# Fitting a nanobody around a phenylalanine on a TfoX domain

A phenylalanine sits on a loop of a TfoX N-terminal domain-containing protein from Alphaproteobacteria, and a designed nanobody gathers around its ring. None of the binders here has been made or assayed, so every structure and every effect on binding is a prediction.

Target sequence: MGHDPKELQTVMAAACPPDLELGFRPMFGGIMGYAAGQAFASLSNVGLALKMTGADHAAMRAVPDVRPLRYEPDDPPSKSYLLVPDAMLSDRDSLRSWIARSAAGLKPTTRTPRKKLSEGK

Starting nanobody: QVQLQESGGGLVQAGGSLRLSCAASGYTISDLPVGWYRQAPGKEREFVAAIYTGGSTYYADSVKGRFTISRDNAKNTVYLQMNSLKPEDTAVYYCAAGRSRNDMIPGYWGQGTQVTVSS

This is the structural model for those sequences.
Amino acid sequence: MGHDPKELQTVMAAACPPDLELGFRPMFGGIMGYAAGQAFASLSNVGLALKMTGADHAAMRAVPDVRPLRYEPDDPPSKSYLLVPDAMLSDRDSLRSWIARSAAGLKPTTRTPRKKLSEGK
Amino acid sequence: QVQLQESGGGLVQAGGSLRLSCAASGYTISDLPVGWYRQAPGKEREFVAAIYTGGSTYYADSVKGRFTISRDNAKNTVYLQMNSLKPEDTAVYYCAAGRSRNDMIPGYWGQGTQVTVSS
Repeated sequence: MGHDPKELQTVMAAACPPDLELGFRPMFGGIMGYAAGQAFASLSNVGLALKMTGADHAAMRAVPDVRPLRYEPDDPPSKSYLLVPDAMLSDRDSLRSWIARSAAGLKPTTRTPRKKLSEGK
Repeated sequence: QVQLQESGGGLVQAGGSLRLSCAASGYTISDLPVGWYRQAPGKEREFVAAIYTGGSTYYADSVKGRFTISRDNAKNTVYLQMNSLKPEDTAVYYCAAGRSRNDMIPGYWGQGTQVTVSS
């Protein structure tokens, strides 16, 4: 039970579609991934989880060994975040496809991201 | 109206120990994920330790084995026990809590307490 959030960040960044505005911010015990200012990925000791909605949630749930995100064993399963199995972490093309589908399912925003998080604020 | 108040910082020699406290008001601290962050001058704020609502704990690699996060629900307080302190641990330490039970993104912050480790 020992994924490294920094290693997951490297894997996700390398797989990410090139035109996706990918950002990362710290969270408790890990790293949260953002697309255009909206949270969509959880990177923690339990793995890389992607926020999936609608038909894409059902489709990813049908992939072998995909499970809902739980940070603790007794937590209720996440309704939207699905853990990427280790086989998929090693399959850059498959991972890229699911990242793209996750990001496409995020709600549209009517504004650009307000501030770059790297500007020392 | 959640407020977090850190205490227990100070000056300590390398190899020494300190215990930081984060007292919550306006909320029950066991209902939120809570963590500690630190920021040294000129550096980005970095994760130190967290305790989740179910009691699981997580640590940055740089502090693992030396720091222990714990929670006292009766006192509505989270602690960071810091042992084997090094000059590199010198920073302002911030307590943070999520906005809800499963929100792992810090939403409430304390004002910070200074820890200075002299060589």

Numbering runs sequentially along each chain and follows no antibody scheme. The target's phenylalanine, Phe28, is surrounded by the binder's Pro33, Tyr37, Phe47, Ala50, Tyr52, Ala96 and Pro106. The binder's CDR2 loop also reaches target Asn45, Tyr71 and Glu72, while CDR3 covers target Met27 and Met32. Each variant is built from and compared with the parent sequence, the best design up to that point.

## G35W + P106V

This variant underperforms the parent sequence in silico by a wide margin. Gly35 in CDR1 grazes target Phe28, and Pro106 in CDR3 rests against it. With both replaced, no reliable complex is predicted, perhaps because tryptophan takes space the ring needs.

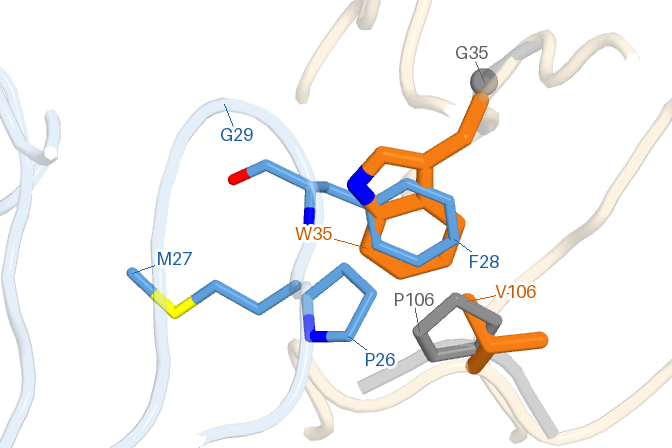
G35W + P106V laid onto the parent's pose, with old side chains gray, new ones orange and target Pro26 through Gly29 blue. These views use one predicted model apiece and draw its polar contacts as dashes; only those that persist from model to model count as bonds in the text.

## M104F + P106K

These CDR3 replacements underperform severely in silico. Met104 normally lies against target Met27 and Tyr71 and shares a backbone hydrogen bond with Phe28. The variant has no dependable pose. A rigid ring may fit poorly where methionine bends, or lysine may bring an unwelcome charge beside Phe28.

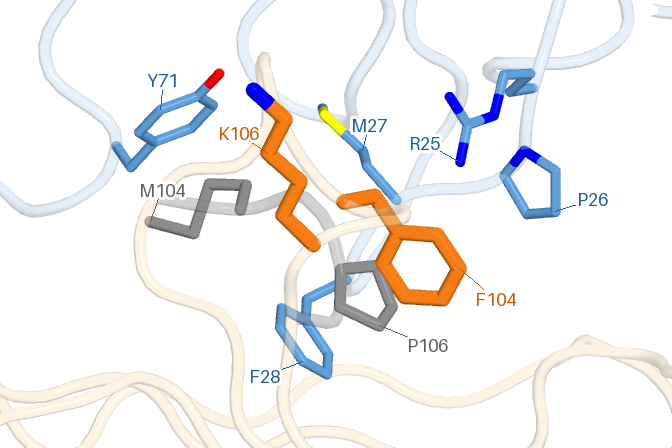
M104F + P106K overlaid on the parent's pose, near target Met27, Phe28 and Tyr71.

## G98P + N102E

With G98P + N102E in CDR3, the variant far outperforms its parent in silico and becomes the parent sequence. Pro98 presses on target Phe28, which glycine only brushed. Asn102 had no steady partner, whereas Glu102 hydrogen-bonds to target Ser78, Ser80 and the Lys79 backbone.

The pose shifts too. Binder Thr53 and Tyr58 gain hydrogen bonds to target Asp75 and Asn45 respectively, while Pro33 leaves Phe28 and CDR2 gives up some contact with Glu72. Proline plausibly fills a gap and stiffens the loop while glutamate extends the interface, though their contributions cannot be separated.

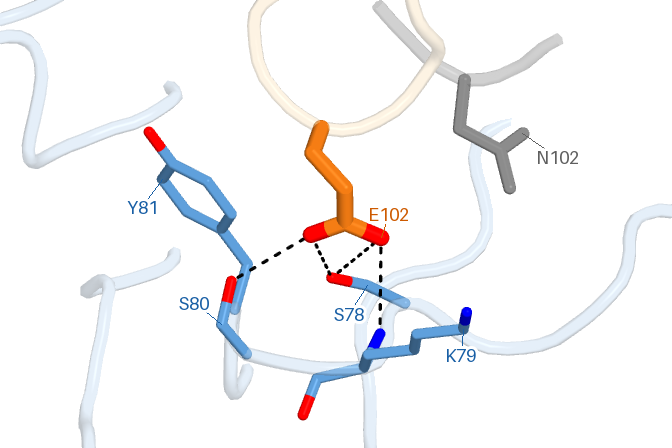
N102E beside target Ser78 through Tyr81, with the old binder laid onto the new pose.

## A50E + A97L

The pair A50E + A97L underperforms in silico. In CDR2, Glu50 touches target Phe28 as alanine did, but a carboxylate is probably costly to bury beside a nonpolar ring. Position 97 in CDR3 stays at the fringe of that ring, and binder Phe47 loses its hold on target Phe28 and Gly29.

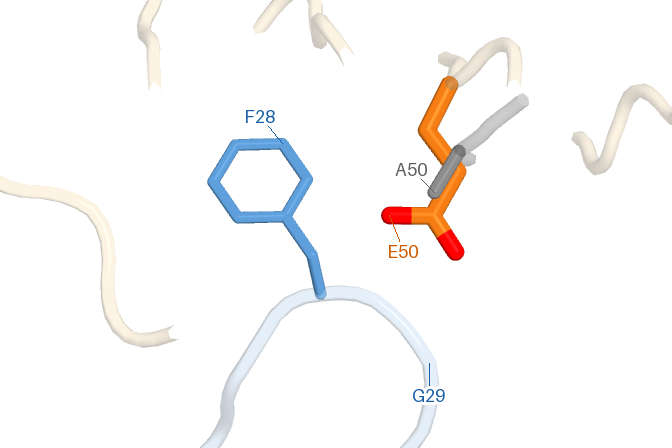
A50E next to target Phe28 and Gly29.

## A50F + Y52F

Placing phenylalanine at both CDR2 positions makes the design underperform heavily in silico. Phe50 still meets target Phe28. Phe52, lacking tyrosine's hydroxyl, loses the hydrogen bond to the Phe28 backbone and trades contact with target Phe28 and Tyr71 for Gly29, keeping Glu72. The binder's bonds to Asp75 and Asn45 also disappear, suggesting that CDR2 is displaced.

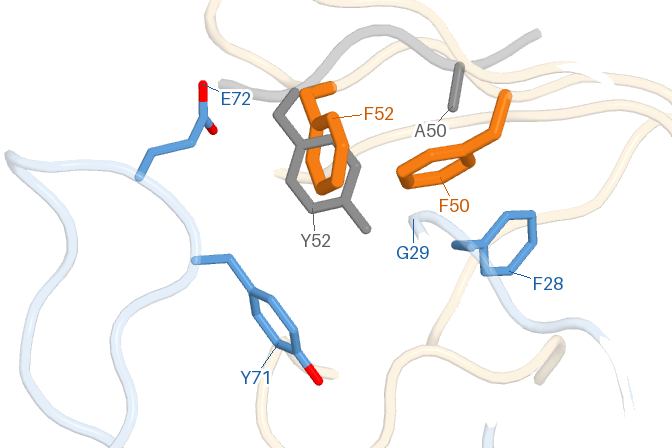
A50F + Y52F among target Phe28, Gly29, Tyr71 and Glu72.

## Y52R + Y58F

This CDR2 variant runs about level with the parent sequence in silico and is not carried forward. Arg52 keeps the hydrogen bond to the target's Phe28 backbone and adds others to Gly29 and Asn45, but no longer lies against Phe28 or Glu72. Phe58 still covers Gly29 and Asn45, without tyrosine's bond to the latter. The gains and losses appear to cancel.

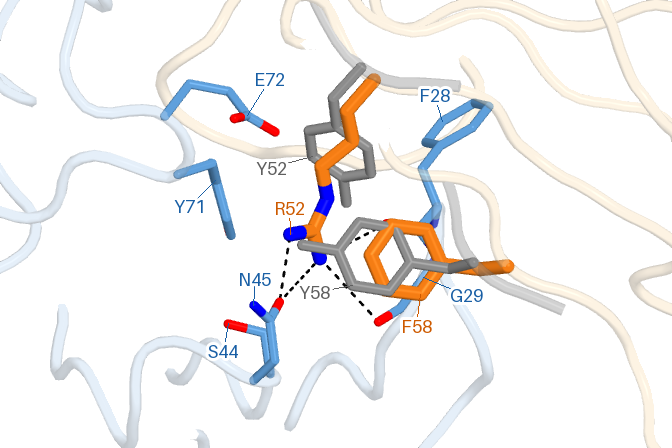
Y52R + Y58F with target Phe28, Gly29, Asn45, Tyr71 and Glu72.

## Y58R + P98I

In silico, Y58R + P98I underperforms by a long way. Arg58 in CDR2 preserves the hydrogen bond to target Asn45 and adds one to the Tyr71 backbone, while Ile98 in CDR3 touches Phe28 as proline did. Binder Tyr52 stops leaning on Phe28, but the contacts hardly explain so large a drop.

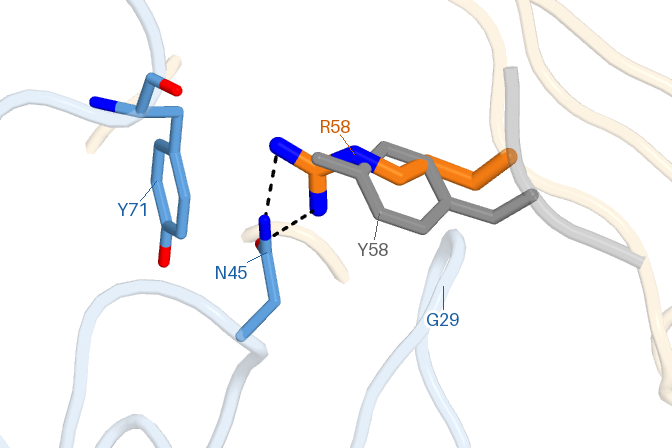
Y58R near target Gly29, Asn45 and Tyr71.

## Y52I + A97L

Combining Y52I with A97L gives a variant that strongly underperforms in silico, with no trustworthy binding pose. Isoleucine lacks both the ring that Tyr52 sets against target Phe28, Tyr71 and Glu72 and its hydrogen-bonding hydroxyl. That loss is a likely cause, although leucine at the peripheral position 97 may contribute.

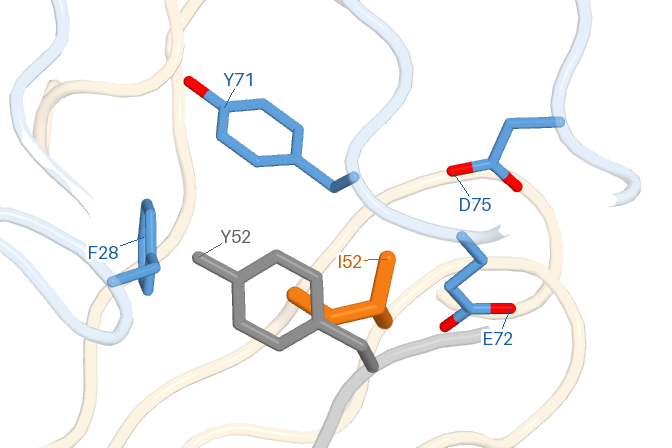
Y52I with target Phe28, Tyr71, Glu72 and Asp75.

## A96W + M104V

These CDR3 replacements underperform drastically in silico. In the parent sequence, Ala96 abuts target Phe28 and Met104 reaches target Tyr71. The variant cannot be placed with confidence. Tryptophan may overfill the pocket, and the short, branched valine may lack methionine's reach.

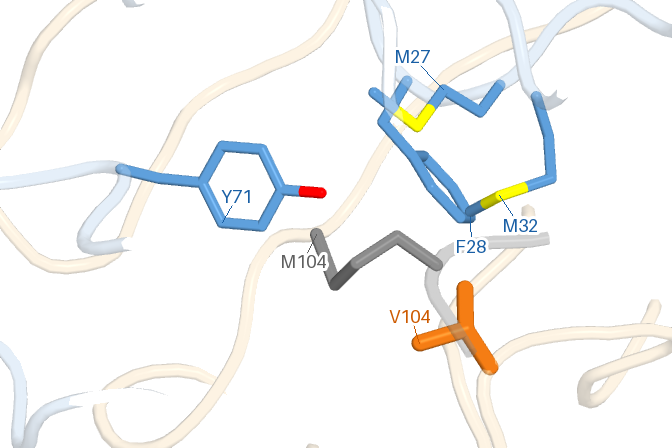
M104V laid onto the parent's pose, beside target Met27, Phe28, Met32 and Tyr71.

## Y52W + E102Y

The variant carrying Y52W + E102Y underperforms in silico. Trp52 retains the hydrogen bond to the target's Phe28 backbone but loses contact with Glu72. Tyr102 exchanges glutamate's polar network for bonds to the backbones of target Leu69 and Pro76, and spreads over their neighbors. Meanwhile, binder Thr53 and Ser56 lose hydrogen bonds and Ile105 leaves target Met32, so the new surface seems to come at the expense of established contacts.

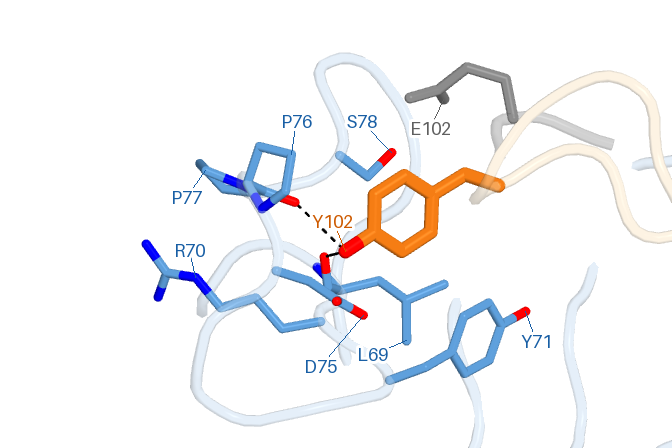
E102Y among target Leu69 through Tyr71 and Asp75 through Ser78.

## A96R + I105L

This CDR3 pair greatly underperforms the parent sequence in silico, and no convincing complex emerges. Arginine puts a long, charged side chain where Ala96 meets target Phe28, which looks the harsher change. Leucine could also disturb the fit that Ile105 has against target Met32 and Tyr34.

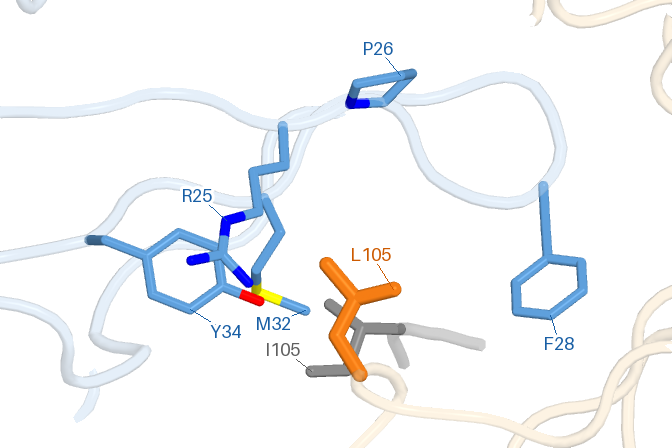
I105L near target Arg25, Phe28, Met32 and Tyr34.

## T53S + E102L

T53S + E102L outperforms the parent sequence in silico, and both replacements are carried forward alongside Pro98. In CDR2, Ser53 gives up threonine's hydrogen bond to target Asp75 and only skims the surface. In CDR3, Leu102 abandons target Ser78 through Ser80 to lie against Tyr81, hydrogen-bonding to it through its own backbone.

Next door, binder Asp103 gains a hydrogen bond to target Tyr34, and in CDR1 Pro33 returns to Phe28. Leucine's nonpolar side chain suits an aromatic neighbor and may seat CDR3 better, though neither replacement is tried alone.

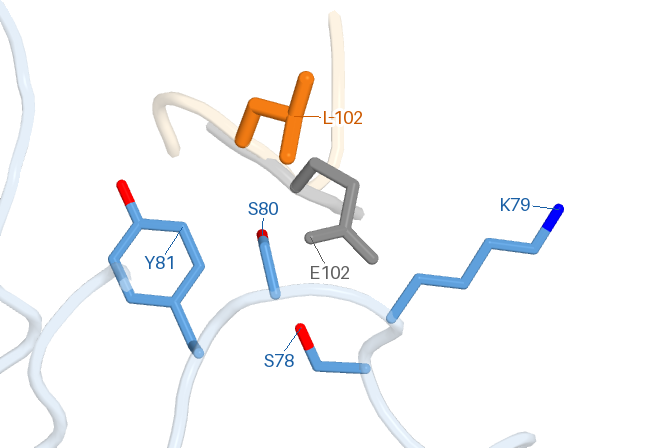
E102L beside target Ser78, Lys79, Ser80 and Tyr81.

## Y52R + Y58F in the new parent sequence

Repeated here, Y52R + Y58F underperforms sharply in silico. Arg52 bonds to target Gly29 and Asn45 but this time misses the Phe28 backbone, and Phe58 again forfeits the bond to Asn45. Binder Tyr37 loses its bond to target Met27, and the backbones of binder Gly54 and Ser56 release Glu72. A pair that is neutral in one background can be costly in a close relative.

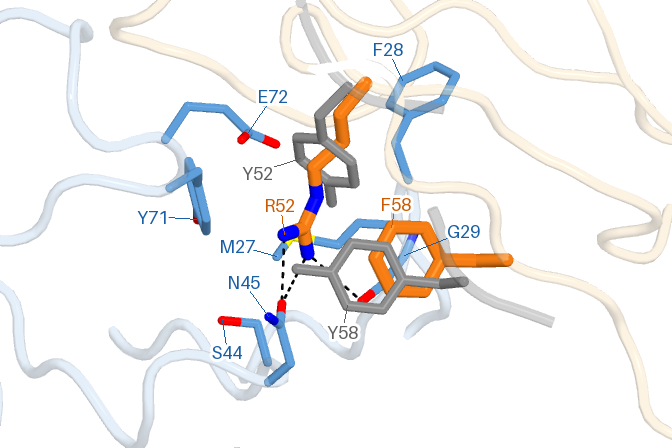
Y52R + Y58F with target Met27 through Gly29, Asn45, Tyr71 and Glu72.

## M104I + I105F

These neighboring CDR3 replacements underperform by a large margin in silico. In the parent sequence, Met104 now nestles among target Met27, Met32 and Tyr71, and Ile105 against Arg25, Met32 and Tyr34. Both new residues are hydrophobic, yet the variant finds no reliable pose, which suggests that this patch depends on side-chain shape.

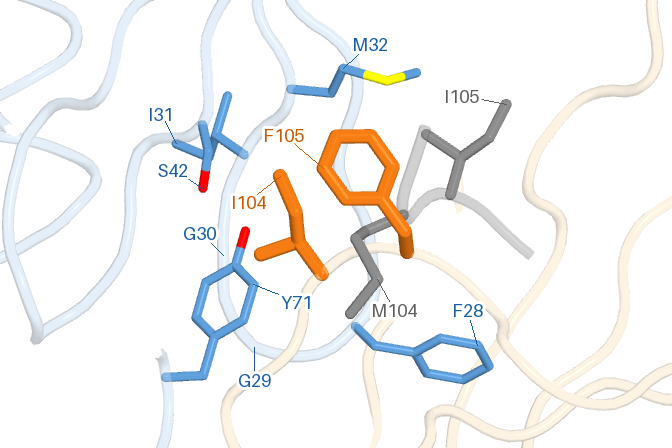
M104I + I105F near target Phe28 through Met32, Ser42 and Tyr71.

## S56A + P98D

With S56A + P98D, the design severely underperforms in silico and its placement is uncertain. Alanine removes the CDR2 hydroxyl that bonds to target Glu72. Aspartate replaces the nonpolar proline beside target Phe28 with a charge that prefers water. Either change could be responsible.

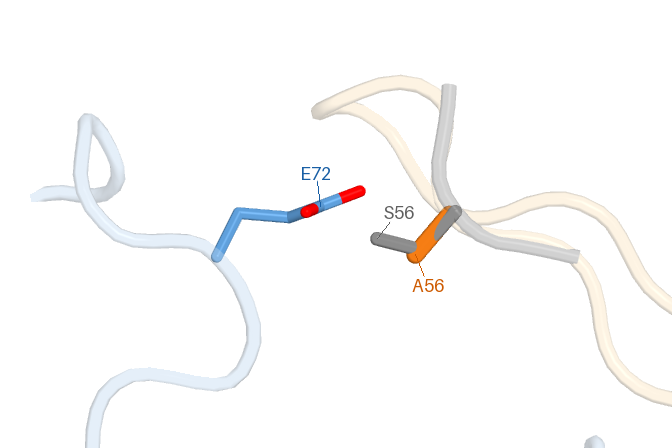
S56A overlaid on the parent's pose, next to target Glu72.

## P33I + S53Q

This variant underperforms steeply in silico. Pro33 in CDR1 borders target Phe28, while Ser53 in CDR2 makes only glancing contact with target Glu72 and Asp75. Losing proline might reshape CDR1, but there is no dependable pose from which to judge the cause.

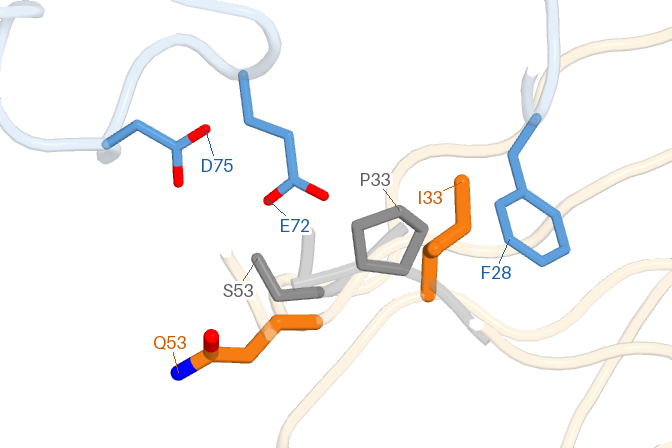
P33I + S53Q with target Phe28, Glu72 and Asp75.

## D103W + M104W

Tryptophans at both CDR3 positions leave the design far underperforming in silico, without a credible complex. Asp103 ordinarily bonds to target Tyr34 and touches Ala39, and Met104 fits against target Met27, Met32 and Tyr71. Adjacent indole rings are probably too bulky to reproduce that arrangement.

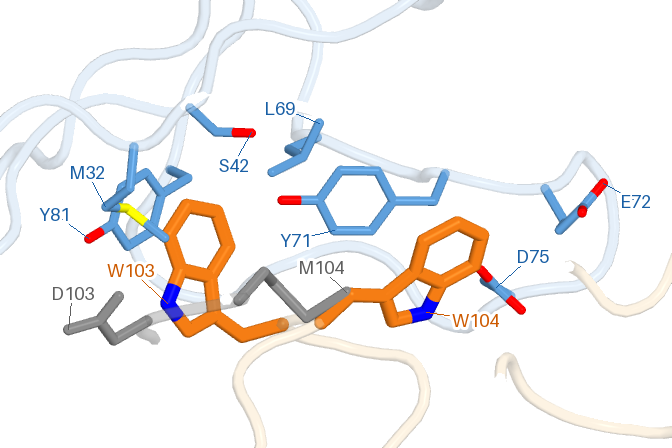
D103W + M104W among target residues including Met32, Tyr71 and Tyr81.

## G35H + D103R

In silico, G35H + D103R underperforms heavily, and no binding mode is predicted with confidence. Histidine adds bulk in CDR1 close to target Phe28, as tryptophan did earlier. Arginine lengthens the CDR3 side chain facing target Tyr34 and reverses its charge. Crowding at either site is plausible.

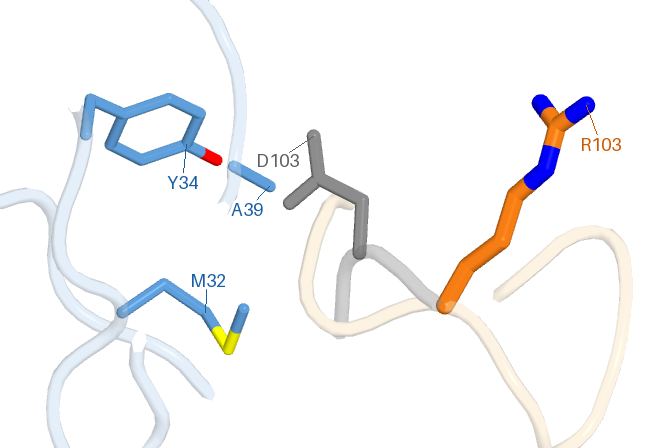
D103R laid onto the parent's pose, near target Met32, Tyr34 and Ala39.

## The design with T53S + G98P + N102L

The best design overall carries T53S + G98P + N102L, with position 102 arriving at leucine by way of glutamate. It far outperforms the starting nanobody in silico, and its interface is confidently predicted.

Final sequence: QVQLQESGGGLVQAGGSLRLSCAASGYTISDLPVGWYRQAPGKEREFVAAIYSGGSTYYADSVKGRFTISRDNAKNTVYLQMNSLKPEDTAVYYCAAPRSRLDMIPGYWGQGTQVTVSS

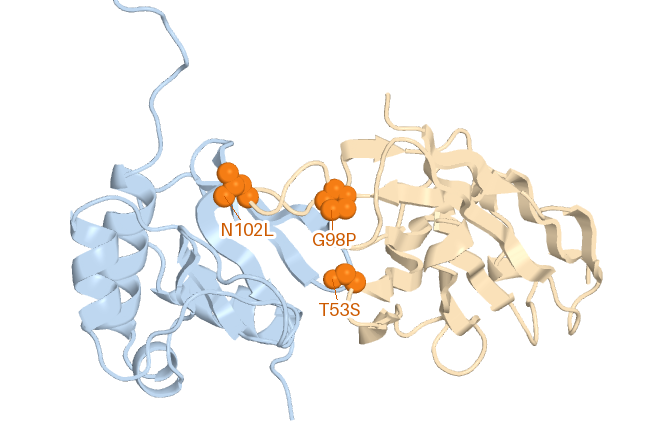
The whole final complex, with the target pale blue, the binder pale orange and the side chains of T53S + G98P + N102L as orange spheres.

## What this target wants from a binder

The predictions favor a snug, uncharged pocket for target Phe28. Binder Tyr37, Phe47 and Tyr52 supply aromatic walls, Ala50 and Ala96 leave room, and Pro33, Pro98 and Pro106 add compact nonpolar surfaces. Every variant with extra bulk or charge at binder position 35, 50 or 96 underperforms, as does every variant that removes one of those prolines.

In CDR2, they favor tyrosines at 52 and 58, which combine ring contacts with hydrogen bonds to the target's Phe28 backbone and Asn45. The small residues Gly54, Gly55 and Ser56 present their backbones to target Glu72, with serine adding its hydroxyl.

In CDR3, the preferred arrangement sets Arg101 in a salt bridge with target Asp75, nonpolar Leu102 against target Tyr81 and short, polar Asp103 against target Tyr34. Flexible Met104 and branched Ile105 cover the patch around target Met32, and even variants with other hydrophobic residues there fare poorly.

Because the replacements come in pairs, these preferences are inferences about individual positions. Together they favor filling small gaps around Phe28, preserving the hydrogen bonds at its rim, and keeping added bulk and charge out of its pocket.